Student: What are the target and the starting design, and how do they sit together?

The target is small ribosomal subunit protein bS16 from Chloroflexota: MLKIRLRRVGKKKNPSYRIVVAESSSPRDGAFIDWIGNYDPMVDPPSITVDQDKVAHWISNGAQPTDSVKQLLNSLETNGNAVESAE

The starting design is a 67-residue minibinder: QPLSRAELEQRLEDLLNFGRAFLREIKVPADGEGEEEAEDRHDNARNMRRILSRQIRQYRRAIAAAQ

Predicted structure:
Amino acid sequence: MLKIRLRRVGKKKNPSYRIVVAESSSPRDGAFIDWIGNYDPMVDPPSITVDQDKVAHWISNGAQPTDSVKQLLNSLETNGNAVESAE
Amino acid sequence: QPLSRAELEQRLEDLLNFGRAFLREIKVPADGEGEEEAEDRHDNARNMRRILSRQIRQYRRAIAAAQ
């Protein structure tokens, strides 16, 4: 099953995350199929960036966002608290 | 430019919603998880809990100060 989930990257004291599409059987921080965004909880306000076209593409192909990813996407819809590509 | 009280409250609500989802998800072991993966998962949970607690406190303080 394809998932859209957070993958931890960065240094020991500087955690950051990639938003990735991966098989649910893959290790959480292991191989992934596509890199579609980033989440940096260490900045104020937290930085959320996603490629919305890729999000729509993978969801239409049956990828299931985890609840945490759903919350990140929802917060972008409600108040845009991240640096995004200009539309 | 400073955020309004309503904008700060929305960000706090989003943060709380994300935190609950993330911490619930991280409690579930992965299929075929070994000891190393379990330790990394627990470390990840501890780090996120620390970050979220700090951010929640900061937003609550900012909301209290907002007009």

Tutor: The binder's first helix lies against the target's helical stretch from Asp67 to Asn79, while its second helix runs past the target's Arg8, Tyr17 and the loop around Pro41. All the structures and binding effects here are computed, so however plausible, they remain unmeasured predictions.

Student: The first candidate changes phenylalanine 22 to isoleucine and glutamine 55 to leucine. Phe22 rests on the target's Leu6, Tyr17 and Ser68, and Gln55 hydrogen-bonds to its Pro41 backbone. Does this reduce affinity?

Tutor: Yes, predicted affinity falls sharply, and no reliable complex emerges. Losing either the aromatic ring or the hydrogen bond could be responsible. The starting design remains our baseline, the best so far.

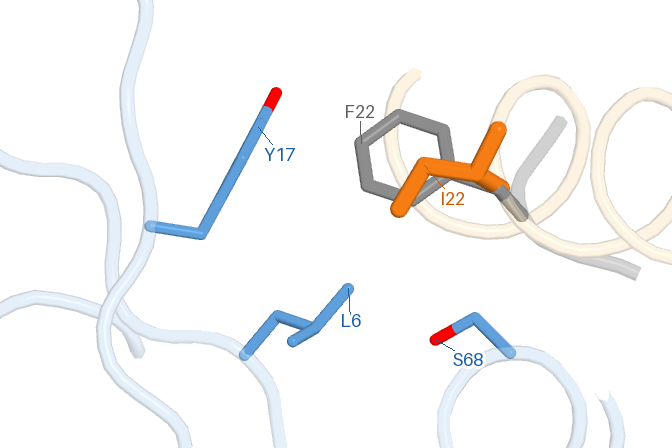
Phenylalanine 22 to isoleucine near the target's Leu6, Tyr17 and Ser68, with the old side chain gray, the new one orange and target residues blue. In every panel, a dashed line is a polar contact in that particular model; some don't hold up in repeat predictions, and the text doesn't count them.

Student: Take glutamine 55 to histidine, again at that link to the target's Pro41 backbone. Is this a better binder than the baseline?

Tutor: Yes, it is predicted to be better, and becomes the baseline. His55 hydrogen-bonds to the backbone of the target's Pro41 and Val43 and lies against Asp44 and Pro46. A polar ring probably suits this loop by offering both hydrogen bonds and a flat packing surface.

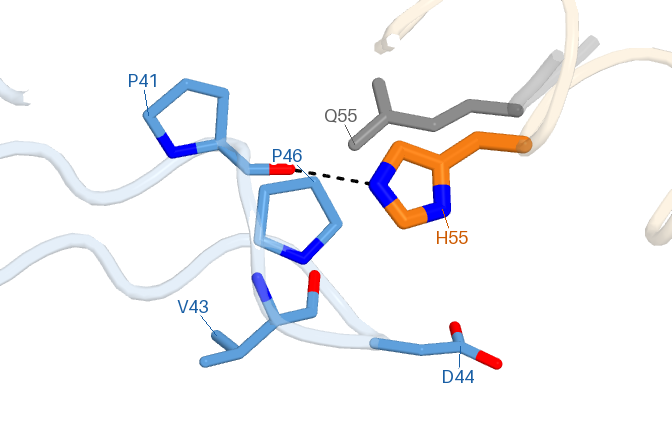
Glutamine 55 to histidine, with the target's Pro41, Val43, Asp44 and Pro46.

Student: Next come glutamate 25 to aspartate and isoleucine 26 to methionine. Glu25 hydrogen-bonds to the target's Ser68 and the backbone there and at Asp67, while Ile26 grazes its Arg28. Might this variant bind more poorly?

Tutor: No, it should bind better, and both replacements carry forward. Asp25 hydrogen-bonds to the target's Thr66 and Ser68, and Met26 settles against Arg28. The shorter acid may fit the start of the target's helix better, or methionine's reach may help; the credit cannot be divided.

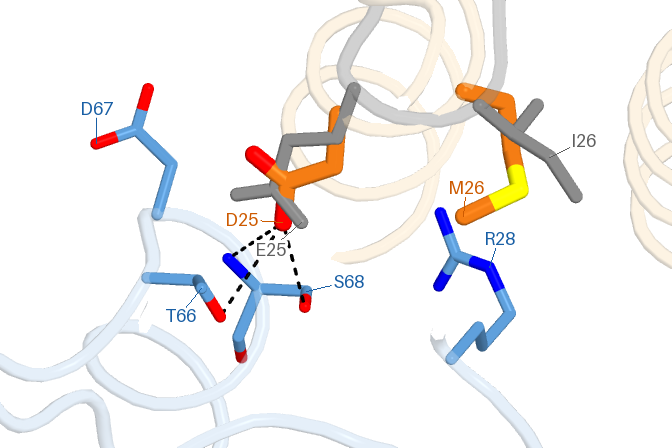
Glutamate 25 to aspartate and isoleucine 26 to methionine, with the target's Arg28, Thr66, Asp67 and Ser68.

Student: What about alanine 21 to methionine with asparagine 47 to tyrosine? Ala21 touches the target's Asp67 and Ser68; Asn47 touches its Lys12 and Lys13 and hydrogen-bonds to the Lys12 backbone. Does affinity drop?

Tutor: Yes, computed affinity decreases, so the baseline stays. Met21 reaches the target's Gln71, but the binder's Phe18 loses touch with that residue. Tyr47 gives up the backbone hydrogen bond, and the binder's Asp40 loses its salt bridge to the target's Lys12. Either larger side chain could be disturbing its neighbors.

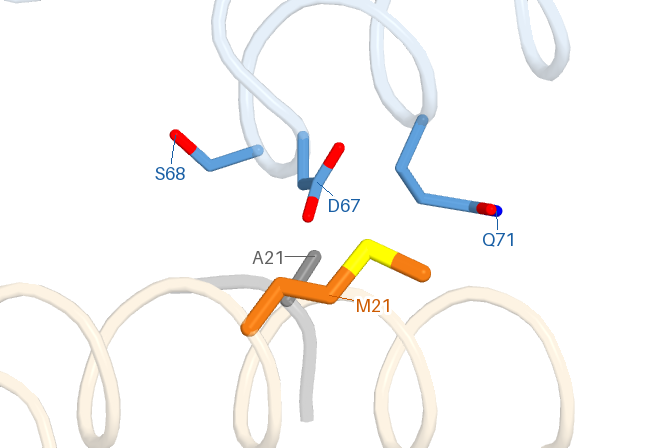
Alanine 21 to methionine, with the target's Asp67, Ser68 and Gln71.

Student: Asn44 hydrogen-bonds to the target's Arg8. Does asparagine 44 to tyrosine make a better binder?

Tutor: No, a poorer one is predicted. Tyr44 lies against the target's Arg8 and Asp29, but hydrogen-bonds to Asp29 instead of Arg8. The binder's Asp43 also loses a salt bridge to the target's Lys12. A bulky, neutral ring may be a poor partner for the arginine.

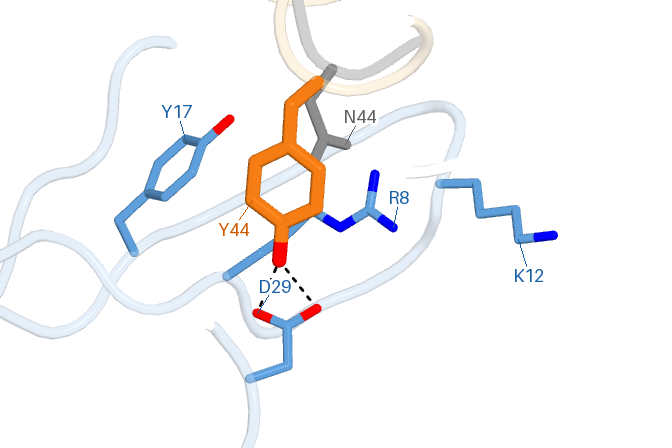
Asparagine 44 to tyrosine, with the target's Arg8, Lys12, Tyr17 and Asp29.

Student: Consider leucine 15 to aspartate with glutamine 58 to arginine. Leu15 sits on the target's Pro46, and Gln58 only brushes its Asp44. Should we expect poorer binding?

Tutor: Yes, poorer binding is expected, although the binder's Arg58 and Arg11 both gain salt bridges to the target's Asp44. Asp15 hardly reaches the target's Pro46, and the binder's His55 loses that contact. Perhaps exposed salt bridges cannot repay the lost covering of the proline, though neither replacement is seen alone.

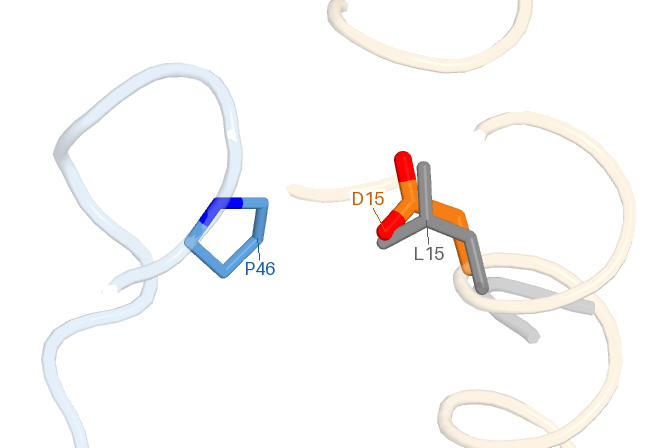
Leucine 15 to aspartate, with the target's Pro46.

Student: Now phenylalanine 18 to tyrosine and isoleucine 51 to serine. Phe18 nestles among the target's Leu6, Tyr39, Ser68, Gln71 and Leu72, and Ile51 lies on its Pro15, Pro41 and Met42. Do these reduce affinity?

Tutor: Yes, predicted affinity drops steeply, with no dependable binding arrangement. Both replacements bring a hydroxyl to a largely nonpolar patch, and serine also removes bulk. Either could explain it.

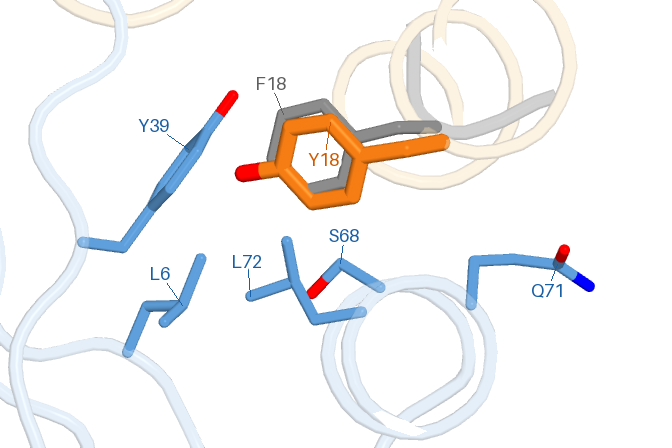
Phenylalanine 18 to tyrosine, with the target's Leu6, Tyr39, Ser68, Gln71 and Leu72.

Student: Is alanine 21 to valine, at the contact with the target's Asp67 and Ser68, an improvement on the baseline?

Tutor: No, it is modelled as a poorer binder. Val21 touches the same residues, but the binder's Phe22 loses the target's Ser68, and the binder's Asp25 loses its hydrogen bond to Thr66. This suggests there is little room for more than alanine.

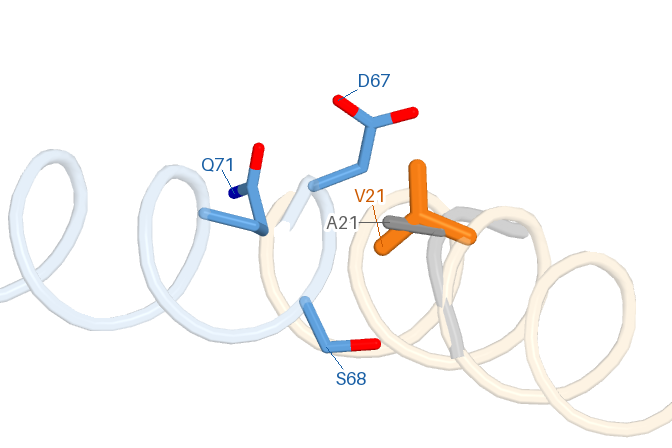
Alanine 21 to valine, with the target's Asp67, Ser68 and Gln71.

Student: Might asparagine 44 to leucine, at the hydrogen bond to the target's Arg8, be expected to weaken binding?

Tutor: Yes, much poorer binding is expected. Leu44 touches that arginine but cannot hydrogen-bond to it, and the binder's Asn47 and Arg50 lose their contacts with the target's Lys13. This charged region probably needs a polar partner.

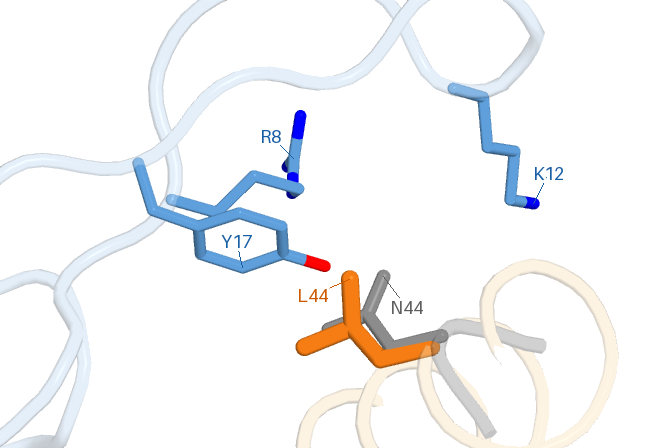
Asparagine 44 to leucine, with the target's Arg8, Lys12 and Tyr17.

Student: Suppose we take aspartate 25 to glutamate and histidine 55 to glutamine, keeping Met26. Asp25 bonds to the target's Thr66 and Ser68, and His55 engages its loop from Pro41 to Pro46. Does affinity fall?

Tutor: Yes, in the prediction it does. Glu25 bonds to the target's Ser68 but not Thr66. Gln55 keeps the backbone hydrogen bonds without packing against the target's Asp44 and Pro46. That fits the idea that histidine's ring matters, though either reversal may contribute.

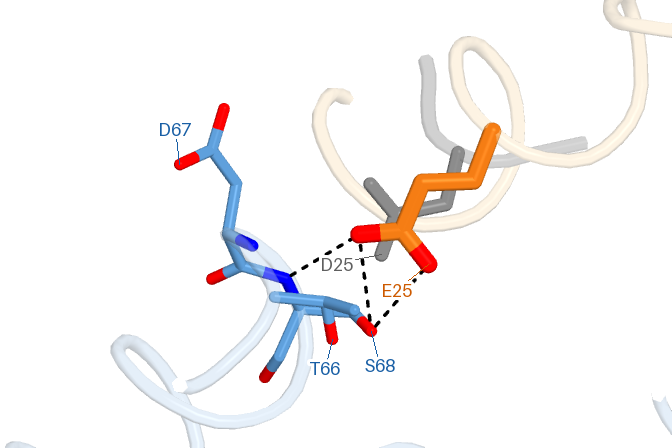
Aspartate 25 to glutamate, with the target's Thr66, Asp67 and Ser68.

Student: Another candidate has phenylalanine 18 to valine and isoleucine 51 to aspartate, at the target's Leu6 and Leu72 pocket and its Pro15, Pro41 and Met42 patch, respectively. Is it a better binder?

Tutor: No, it is predicted to be far poorer, and its placement is uncertain. Valine may underfill the pocket, and aspartate would put a charge on a greasy surface. Their effects cannot be separated.

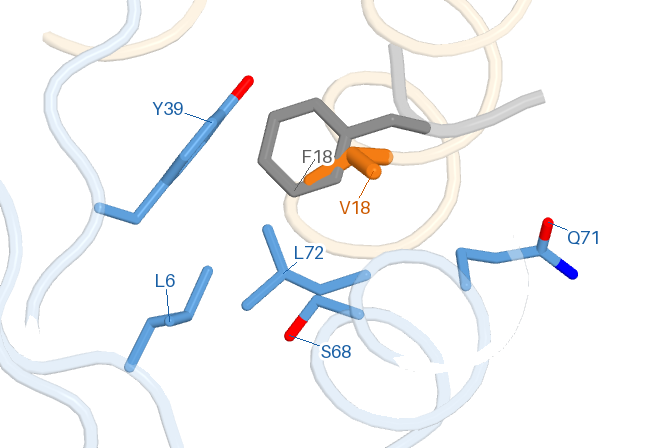
Phenylalanine 18 to valine, with the target's Leu6, Tyr39, Ser68, Gln71 and Leu72.

Student: And phenylalanine 18 to methionine alone, in that same pocket? Might it bind more poorly?

Tutor: No, binding should be similar, and the baseline keeps Phe18. Met18 misses the target's Leu6 but still meets Tyr39, Ser68, Gln71 and Leu72. A long, flexible, nonpolar chain can apparently stand in for the ring.

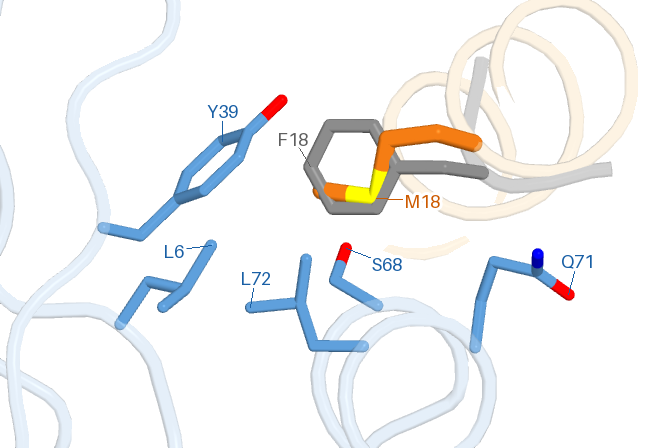
Phenylalanine 18 to methionine, with the target's Leu6, Tyr39, Ser68, Gln71 and Leu72.

Student: Then there is phenylalanine 18 to glutamine with aspartate 25 to asparagine, involving that pocket and the hydrogen bonds to the target's Thr66 and Ser68. Is affinity reduced?

Tutor: Yes, computed affinity is much lower, and the model finds no convincing complex. Glutamine resembles methionine in length but is polar, which may be costly in the pocket. Asparagine's lack of charge could also weaken the hydrogen bonds.

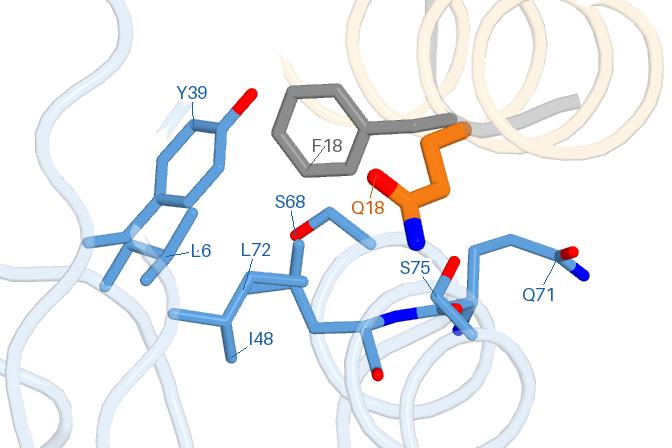
Phenylalanine 18 to glutamine, with the variant laid onto the earlier design's pose beside the target's Leu6, Tyr39, Ile48, Ser68, Gln71, Leu72 and Ser75.

Student: Is aspartate 25 to threonine, alone at those Thr66 and Ser68 bonds on the target, better than the baseline?

Tutor: No, it is predicted to bind far more poorly. Thr25 only skims the target's Arg28 and Ser68, and the hydrogen bonds disappear. A carboxylate seems to suit the backbone amides at the start of this helix, despite the like charge of the target's Asp67.

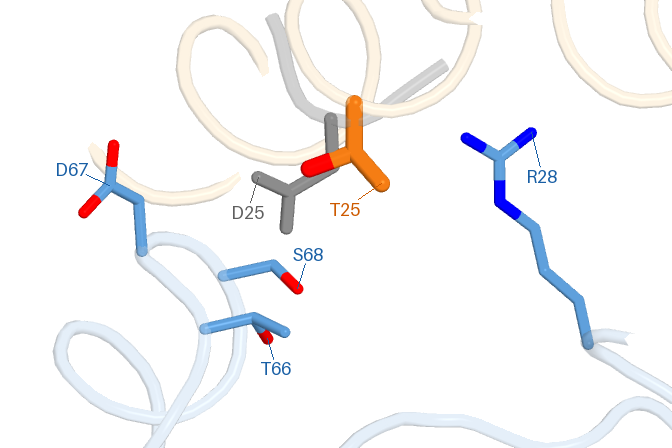
Aspartate 25 to threonine, with the target's Arg28, Thr66, Asp67 and Ser68.

Student: Might asparagine 44 to glutamate, again where the binder hydrogen-bonds to the target's Arg8, bind more poorly?

Tutor: No, it should bind better, and becomes the baseline. Glu44 forms salt bridges with the target's Arg8 and Arg28 and hydrogen-bonds to Tyr17. Matching the arginines' charge, which neither tyrosine nor leucine can do, likely outweighs the nearby Asp29 and lost contacts with Lys12 and Lys13.

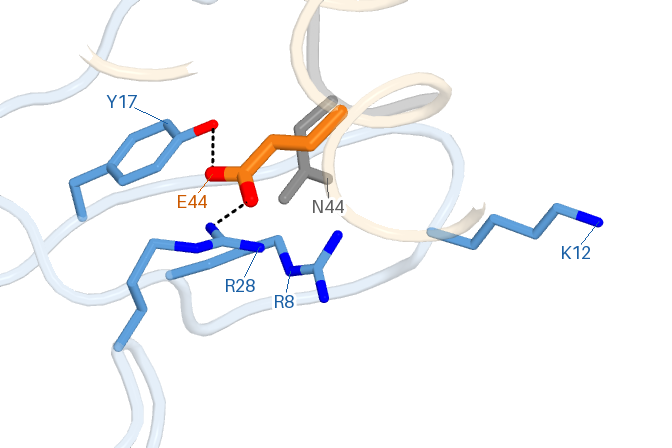
Asparagine 44 to glutamate, with the target's Arg8, Lys12, Tyr17 and Arg28.

Student: Asp31, in the binder's loop, just grazes the target's Ser25. Does aspartate 31 to proline reduce affinity?

Tutor: No, predicted affinity holds steady, and the baseline is unchanged. Pro31 makes only glancing contact with the target's Ser24 and Ser25, so this position probably contributes little.

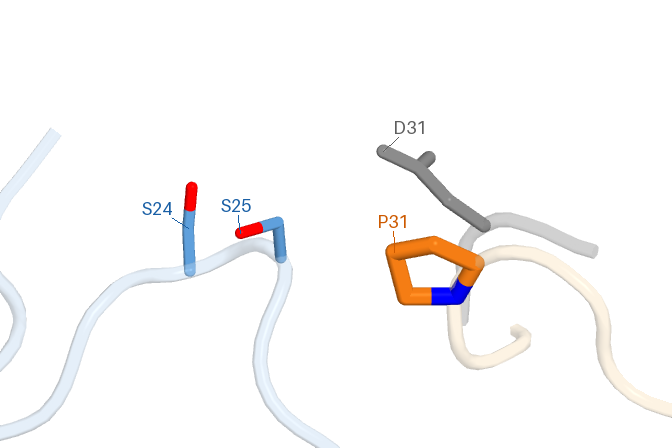
Aspartate 31 to proline, with the target's Ser24 and Ser25.

Student: What of phenylalanine 18 to leucine with aspartate 25 to arginine? Phe18 fills the target's pocket, and Asp25 bonds to its Thr66, Ser68 and nearby backbone. Is this a better binder?

Tutor: No, it is expected to be far poorer, with no trustworthy pose. Arginine cannot accept hydrogen bonds as aspartate does, which might be enough to explain it, so leucine's own effect is unknown.

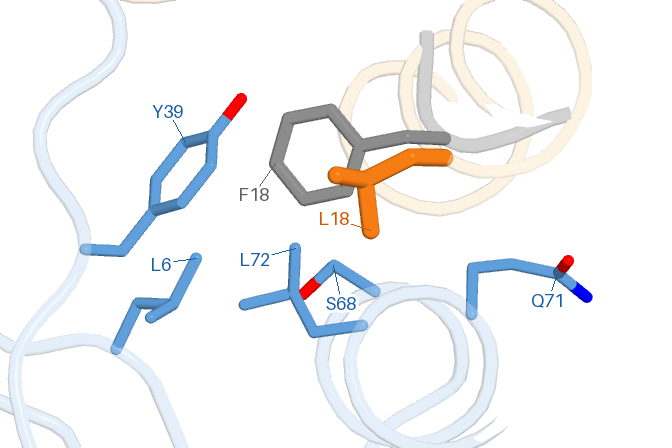
Phenylalanine 18 to leucine, with the variant laid onto the earlier design's pose beside the target's Leu6, Tyr39, Ser68, Gln71 and Leu72.

Student: Which design is best overall?

Tutor: The one carrying Asp25, Met26, Glu44 and His55. It is predicted to bind far better than the start, with a confidently modelled interface.

Its sequence is: QPLSRAELEQRLEDLLNFGRAFLRDMKVPADGEGEEEAEDRHDEARNMRRILSRHIRQYRRAIAAAQ

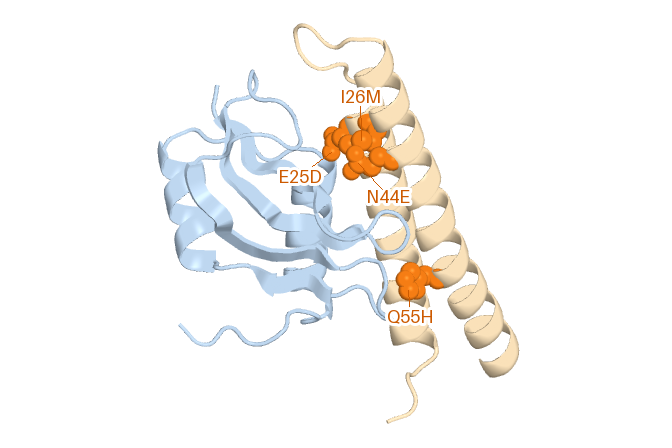
The whole final complex, with the target pale blue, the binder pale orange and the side chains that differ from the start as orange spheres.

Student: So what does this target want from a binder?

Tutor: On the binder's first helix, the predictions favor a large nonpolar residue at 18, phenylalanine or methionine, for the pocket by the target's Tyr39 and Leu72. They favor a small alanine at 21 and an acid at 25, probably aspartate, for the target's Thr66 to Ser68. On the second helix, they favor glutamate at 44 facing the target's arginines and histidine at 55 along its Pro41 loop.

The binder's Leu15, Phe22, Met26, Met48 and Ile51 supply further packing and look worth keeping, though none is varied alone. The predictions argue against extra bulk at 21, losing the acid at 25, and leucine or tyrosine at 44. More tentatively, they warn against polar side chains on the nonpolar patches, even when salt bridges are gained elsewhere.